The target is a DUF6508 domain-containing protein from Pseudomonas akapageensis.

Target sequence: MEKLPPLSDQALGYVLQFAPSAALLKQLGEDSPQWEEAMMVFQRVLYATRFMAPFDWMKAFSGSKRAEMEDASLLDTADIEQVRRLLIAHVRADRFCPGHLSSIIRDGYLDRALDRLRVLSVAP

Starting nanobody, numbered sequentially along the chain: QVQLQESGGGLVQAGGSLRLSCAASGTDKIIDFMGWYRQAPGKERELVAGIILGGITLYADSVKGRFTISRDNAKNTVYLQMNSLKPEDTAVYYCAVLVEDEDSPDYLKEYWGQGTQVTVSS

Structure prediction before any mutation:
């Protein structure tokens, strides 16, 4: 699996700050202009910070491994690079399945992934 | 397609100020993000400051309180006001933009300027 370019603590901090939560989605509603703006900002932050990076996400999560993208239990033992790959894959998959990213946010997947990143960013 | 015209770099004494400008042309698409990155010799290019449509700004910790990013949407131009400059700010500064692009995998295409040298002498 390709190694991702390094991500600075500053960049990770912005991603964590602007990532929308399931609670925010519930408060605003998926169809609200405020939710659309939050999603737009998050996606732009992912690109501006260089969190998004090339790798063959379709090959990495093809066939039976596609279901593993949605399996939150994989986050329990993931390292930073694997969490980042999973998030990149979900962001890119949204193009092929409208509403996908909002759905995983609603399910709490993104919240759990970000909590894992917070734990990993303070571990020596 | 998109062309970025950078200006405002140069040589300045520590404690001085510079204002960088970058004008984007060649598109009628919305420019969602405009930003400044810098690269010192032997270092990776890093985000210095960015501004997202709607006014949200990002700053590297090393420049907070000294640098201010702004944009003029009518001119598709981003500015970086650089105050209290330090020798550590010496680098090539690159303007970058994100533009909506239906043919790109993520509906966004990234364009870069050629870079402008900023040199801060002690």
């Amino acid at each position: 699996m390709e190694k991702l370019p390094p991500l600075s603590d500053q960049a990770l901090g912005y991603v964590l700050q602007f990532a929308p939560s399931a609670a925010l989605l519930k408060q605003l509603g998926e169809d609200s202009p405020q939710w659309e703006e939050a999603m737009m900002v998050f996606q732009r932050v992912l690109y501006a910070t260089r969190f998004m990076a090339p790798f063959d996400w379709m090959k990495a999560f093809s066939g039976s491994k596609r279901a593993e993208m949605e399996d939150a239990s994989l986050l329990d033992t993931a390292d930073i690079e694997q969490v980042r790959r999973l998030l990149i894959a979900h962001v890119r998959a949204d193009r092929f399945c409208p509403g996908h990213l909002s759905s995983i946010i609603r399910d709490g997947y993104l919240d759990r992934a970000l909590d894992r990143l917070r734990v990993l960013s303070v571990a020596p | 397609q998109v062309q970025l015209q950078e200006s405002g770099g140069g040589l300045v004494q520590a404690g001085g100020s510079l204002r960088l400008s970058c004008a984007a042309s060649g598109t009628d698409k919305i420019i969602d993000f405009m930003g400044w990155y810098r690269q010192a010799p032997g270092k990776e290019r890093e985000l210095v400051a960015g501004i997202i449509l709607g006014g949200i700004t990002l700053y590297a910790d090393s420049v907070k309180g000294r640098f201010t990013i702004s944009r003029d949407n009518a001119k598709n131009t981003v500015y970086l006001q650089m105050n209290s400059l330090k020798p550590e700010d010496t680098a090539v500064y690159y303007c970058a933009v994100l533009v909506e692009d239906e043919d790109s995998p993520d509906y966004l295409k990234e364009y870069w300027g050629q870079g402008t040298q900023v040199t801060v002498s002690s």

All structures and binding effects here are predicted by computation, not measured in a laboratory.

## Step 1: Phe33Trp and Ser104Arg

Should I worry that Phe33Trp with Ser104Arg might weaken the starting nanobody, our first baseline?

Result: Yes, binding is predicted to worsen. In CDR1, tryptophan meets target Ala48 just as phenylalanine does. In CDR3, position 104 loses its backbone hydrogen bond to target Arg95, and binder Asp106 loses hold of target Tyr47 and Arg92. Adding positive charge near these arginines may unsettle the loop, though neither mutation is tested alone.

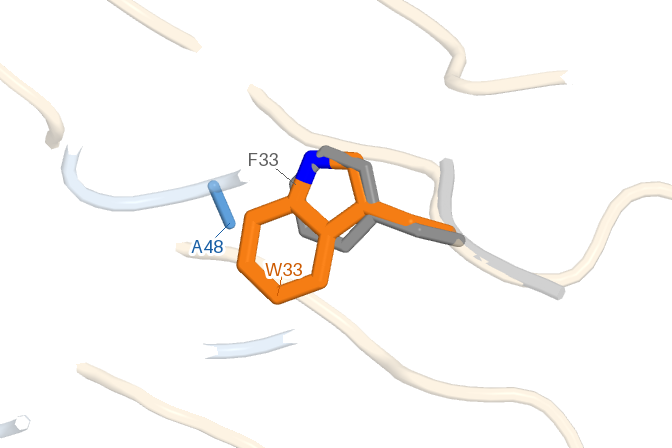
Phe33Trp beside target Ala48, with the old side chain gray, the new one orange and target residues blue. Throughout, dashed lines are the polar contacts of just the one model drawn; a bond that most other predictions lack is treated as absent in the text.

## Step 2: Asp32Tyr and Pro105Glu

I need a binder at least as good as the baseline. Does Asp32Tyr with Pro105Glu clear that bar?

Result: No, it is predicted to fall short. Tyrosine in CDR1 reaches target Met40 but gives up aspartate's salt bridge to target Arg44. Glutamate in CDR3 adds a hydrogen bond to target Trp57 and contact with target Arg92. The lost bridge may outweigh these gains, but the pairing leaves that uncertain.

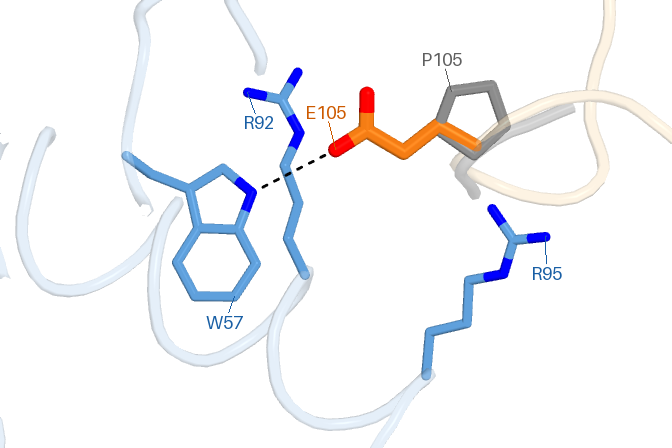
Pro105Glu with target Trp57, Arg92 and Arg95.

## Step 3: Ile56Phe

Does the nanobody bind worse after Ile56Phe?

Result: No, predicted binding is about the same. Both side chains at this CDR2 position lie against target Phe18 and Val41, a hydrophobic patch that seems to accept a ring. Elsewhere, binder Ser104 and Tyr107 lose hydrogen bonds to target Arg95. The baseline stays.

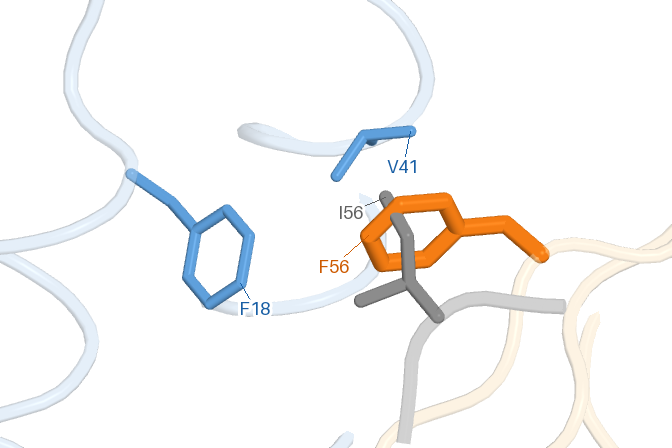
Ile56Phe with target Phe18 and Val41.

## Step 4: Ile56Leu

Would swapping the baseline for the Ile56Leu variant improve our hit?

Result: No, it is predicted to be a lateral change. Leucine keeps target Phe18 but leaves Val41, and binder Tyr107 loses its hydrogen bond to target Arg95. Position 56 appears tolerant of different hydrophobic shapes, and isoleucine remains.

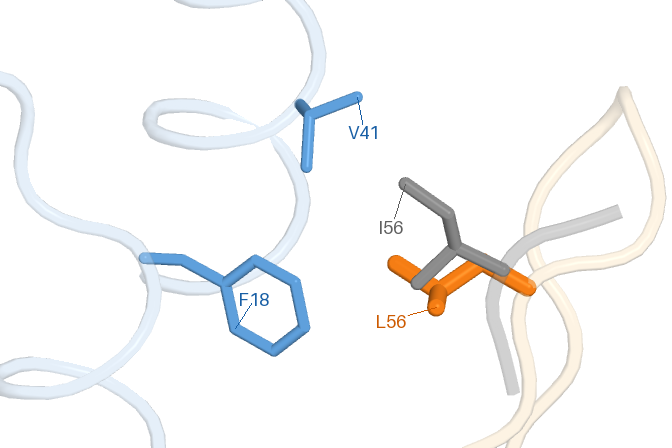
Ile56Leu with target Phe18 and Val41.

## Step 5: Leu58Tyr

I'm worried Leu58Tyr might wreck binding. Should I be?

Result: Yes, binding is predicted to worsen sharply. This CDR2 leucine rests against target Tyr14 and Phe18, whereas the tyrosine variant cannot be placed reliably on the target. A larger, hydroxyl-bearing ring may not fit beside those aromatics.

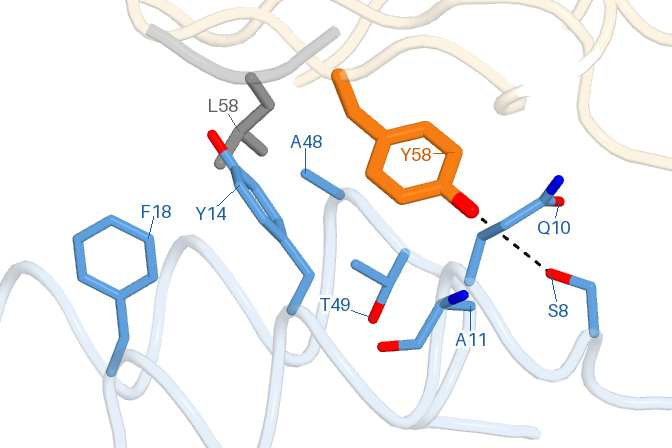
Leu58Tyr with nearby target residues including Tyr14 and Phe18.

## Step 6: Leu58Pro

Does the Leu58Pro variant at least match the baseline?

Result: No, it is predicted to fall far short, again without a trustworthy bound arrangement. Proline probably cannot reproduce leucine's reach toward target Tyr14 and Phe18, and it may distort the strand. Both substitutions suggest that leucine's particular shape matters.

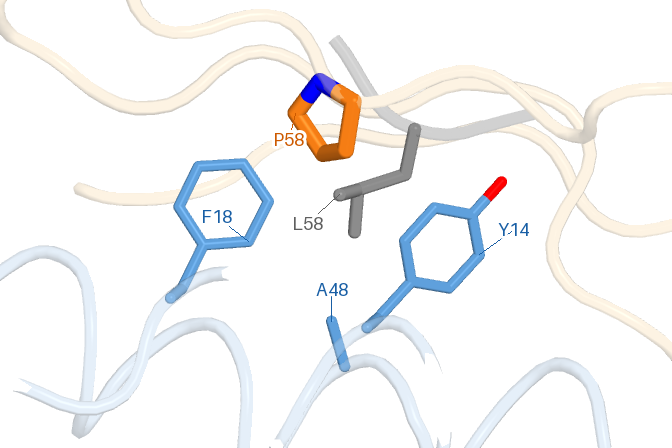
Leu58Pro with target Tyr14, Phe18 and Ala48.

## Step 7: Glu110Gln

Is the nanobody a worse binder after Glu110Gln?

Result: No, it is predicted to bind better. This CDR3 position gives up a salt bridge to target Arg50 and only grazes target Tyr47, while binder Ile52 gains contact with target Val41. The contacts do not readily explain the gain, though burying a neutral amide may cost less than burying a charge. Glu110Gln joins the baseline.

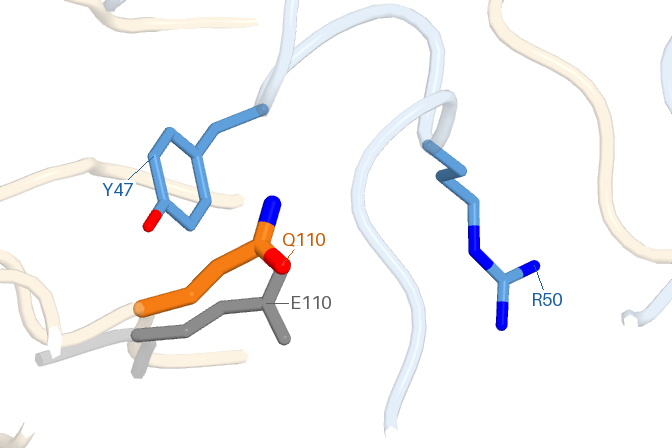
Glu110Gln with target Tyr47 and Arg50.

## Step 8: Tyr59Trp

Would adopting Tyr59Trp improve our hit?

Result: Yes, an improvement is predicted. Either residue at this CDR2 position makes a backbone hydrogen bond to target Tyr14. Some contacts elsewhere disappear, including binder Ile52 with target Val41 and binder Leu58 with target Phe18, so the reason for the gain is unclear. Tyr59Trp is carried forward.

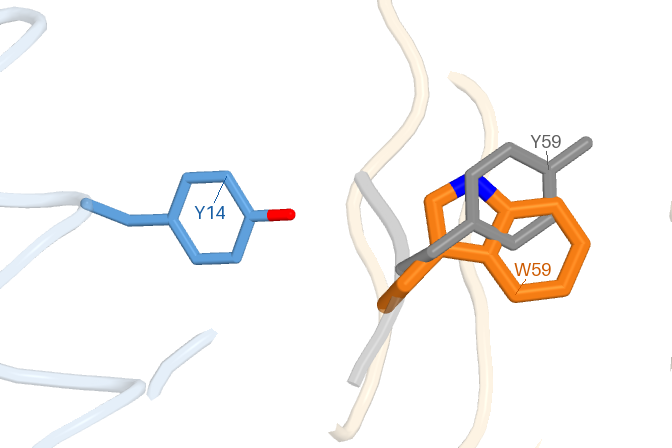
Tyr59Trp with target Tyr14.

## Step 9: Pro105Asp

Should I be concerned that Pro105Asp might harm binding?

Result: No, it is predicted to enhance it. Proline offers a backbone hydrogen bond to target Arg95. Aspartate instead forms a salt bridge with target Arg92, hydrogen bonds to target Trp57 and touches target Phe96. A short acid seems well suited to this basic patch, even though binder Glu100 loses a salt bridge to target Arg44 and binder Arg45 comes near the like-charged target Arg50. Pro105Asp enters the baseline.

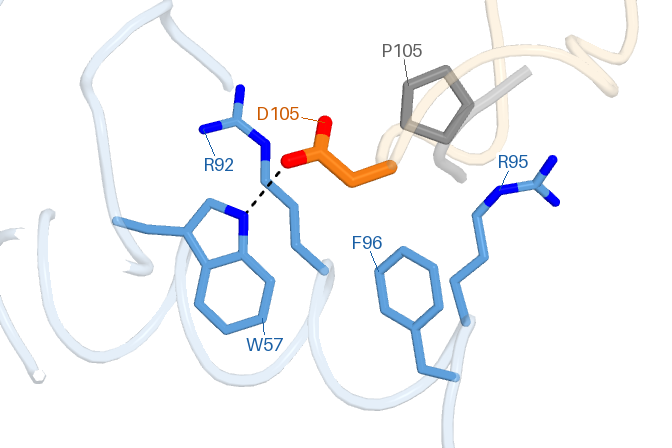
Pro105Asp with target Trp57, Arg92, Arg95 and Phe96.

## Step 10: Glu102Tyr

I need to equal or beat the baseline. Does Glu102Tyr do that?

Result: Yes, it is predicted to match it. This CDR3 residue hydrogen bonds to target Arg95 through the backbone before and after, which probably explains why the side chain matters little. Glutamate stays.

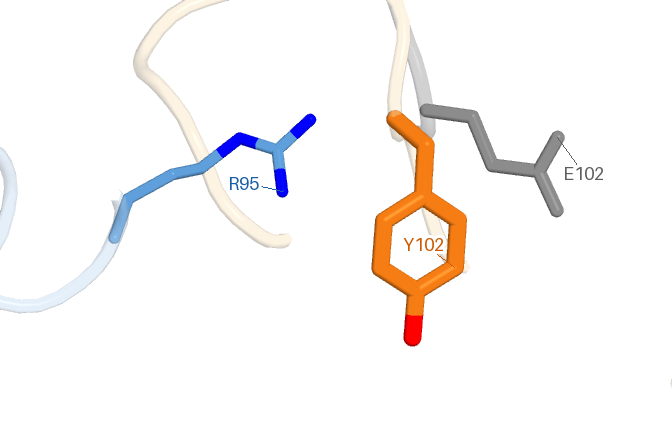
Glu102Tyr with target Arg95.

## Step 11: Asp106Lys and Leu108Tyr

Does the nanobody bind worse with Asp106Lys and Leu108Tyr in CDR3?

Result: Yes, predicted binding is far worse. Lysine loses aspartate's salt bridge to target Arg92 and hydrogen bond to target Tyr47, and brings positive charge to the arginine patch. Tyrosine keeps leucine's contacts, reaches target Gln43 and hydrogen bonds to target Arg44. The charge reversal is the likelier cause, but it is not isolated.

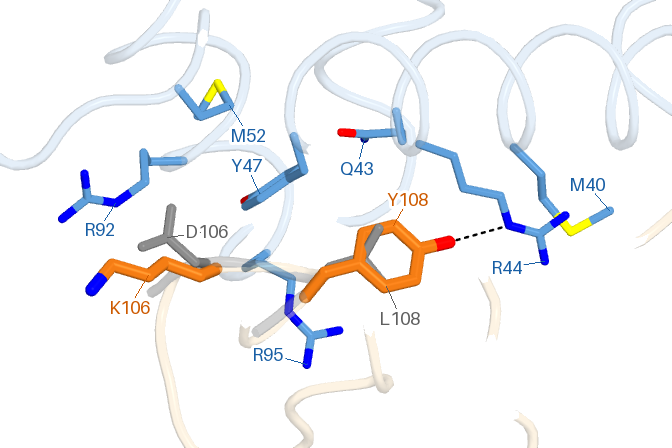
Asp106Lys and Leu108Tyr with target residues including Gln43, Arg44, Tyr47, Arg92 and Arg95.

## Step 12: Leu98Lys

Would replacing the baseline with the Leu98Lys variant be an upgrade?

Result: No, a large setback is predicted. This CDR3 leucine covers target Tyr47 and Ala48, and with lysine no dependable complex emerges. Burying a charge against that largely nonpolar surface, close to target Arg44, is probably costly.

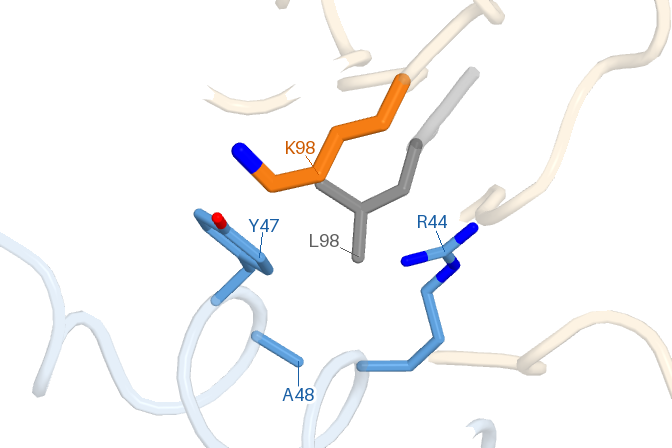
Leu98Lys with target Arg44, Tyr47 and Ala48.

## Step 13: Leu108Trp

I'm worried Leu108Trp might damage binding. Should I be?

Result: Yes, binding is predicted to weaken. Tryptophan retains leucine's contacts with target Arg44 and Tyr47 and adds Gln43. Meanwhile, a backbone hydrogen bond to target Gln10 passes from binder Trp59 to binder Leu47. The bulky ring may shift the whole nanobody, though the contacts give no clear cause.

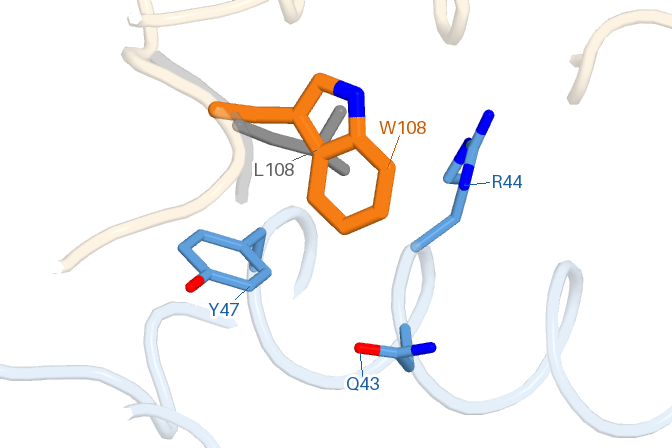
Leu108Trp with target Gln43, Arg44 and Tyr47.

## Step 14: Trp59Ala

Is the Trp59Ala variant at least as good as the baseline?

Result: Yes, it is predicted to be about level. Alanine keeps the backbone hydrogen bond to target Tyr14, although the one to target Gln10 goes, as does binder Glu102's to target Arg95. The large ring seems dispensable, so the gain in step 8 is hard to credit to bulk. Tryptophan stays.

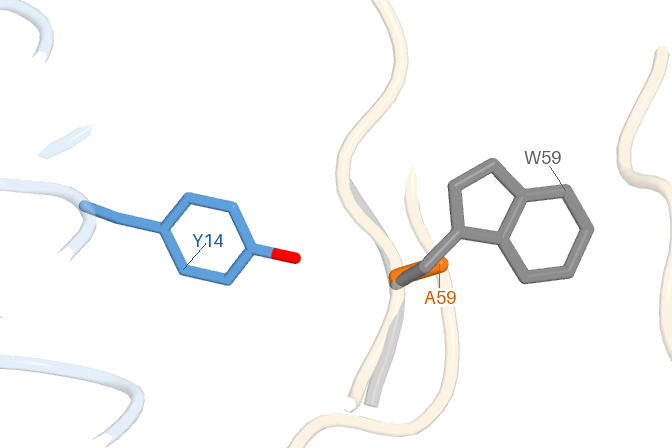
Trp59Ala with target Tyr14.

## Step 15: Tyr107Ile and Leu108Phe

Is this a worse binder after Tyr107Ile and Leu108Phe?

Result: No, it is predicted to bind better. Isoleucine drops tyrosine's hydrogen bonds to target Asp94 and Arg95, stays against target Gln43 and Tyr47, and reaches target Met40. Phenylalanine adds target Met40 and Gln43 to leucine's contacts. Binder Ile52 and Leu53 also gain contact with target Val45 and Arg44, respectively. Broader nonpolar coverage of this helix may explain the gain, though neither mutation can be credited alone. Both join the baseline.

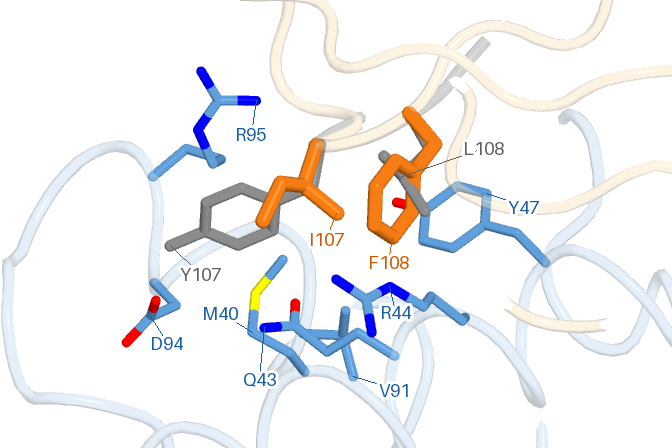
Tyr107Ile and Leu108Phe with target residues including Met40, Gln43, Arg44, Tyr47, Asp94 and Arg95.

## Step 16: Asp105Pro

Would switching to the Asp105Pro variant improve our hit?

Result: No, a setback is predicted. Proline still touches target Arg92 and Phe96 but cannot make the salt bridge to Arg92 or the hydrogen bond to target Trp57. This reversal supports the inference that aspartate's polar contacts matter, and aspartate stays.

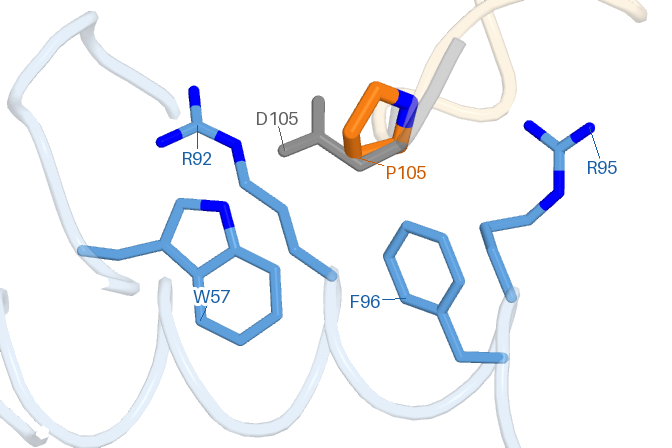
Asp105Pro with target Trp57, Arg92, Arg95 and Phe96.

## What this target wants

The best design comes from step 15 and carries Tyr59Trp, Pro105Asp, Tyr107Ile, Leu108Phe and Glu110Gln. It is predicted to bind far better than the start, with a confidently modelled interface.

Final sequence: QVQLQESGGGLVQAGGSLRLSCAASGTDKIIDFMGWYRQAPGKERELVAGIILGGITLWADSVKGRFTISRDNAKNTVYLQMNSLKPEDTAVYYCAVLVEDEDSDDIFKQYWGQGTQVTVSS

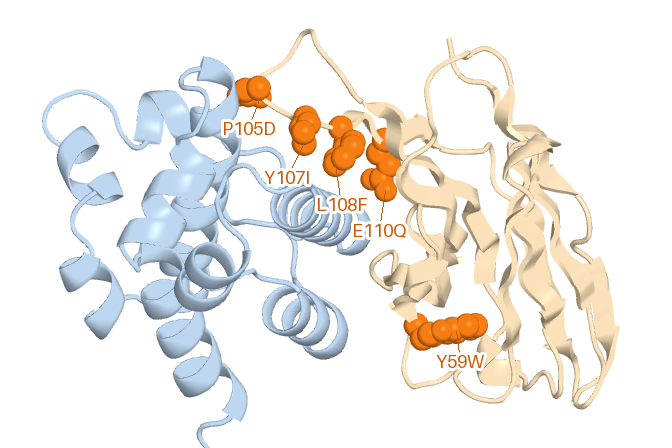
The final complex, with the target pale blue, the binder pale orange and side chains that differ from the start as orange spheres.

The predictions favor nonpolar coverage of the target helix from Met40 to Ala48, using leucine at binder position 98 and isoleucine with phenylalanine at 107 and 108. They favor leucine at 58 against target Tyr14. Around target Arg92 they favor aspartate at 105 and, less certainly, at 106. Binder Asp32, paired with target Arg44, also looks worth keeping, while neutral glutamine is preferred to glutamate at 110.

Binder position 56 accepts each hydrophobic residue tried, and 59 and 102, which bond through the backbone, allow some variety. The predictions argue against tyrosine or proline at 58, lysine at 98, proline at 105 and tryptophan at 108. Positive charges at 104 and 106 also look risky, though each appears only alongside another mutation.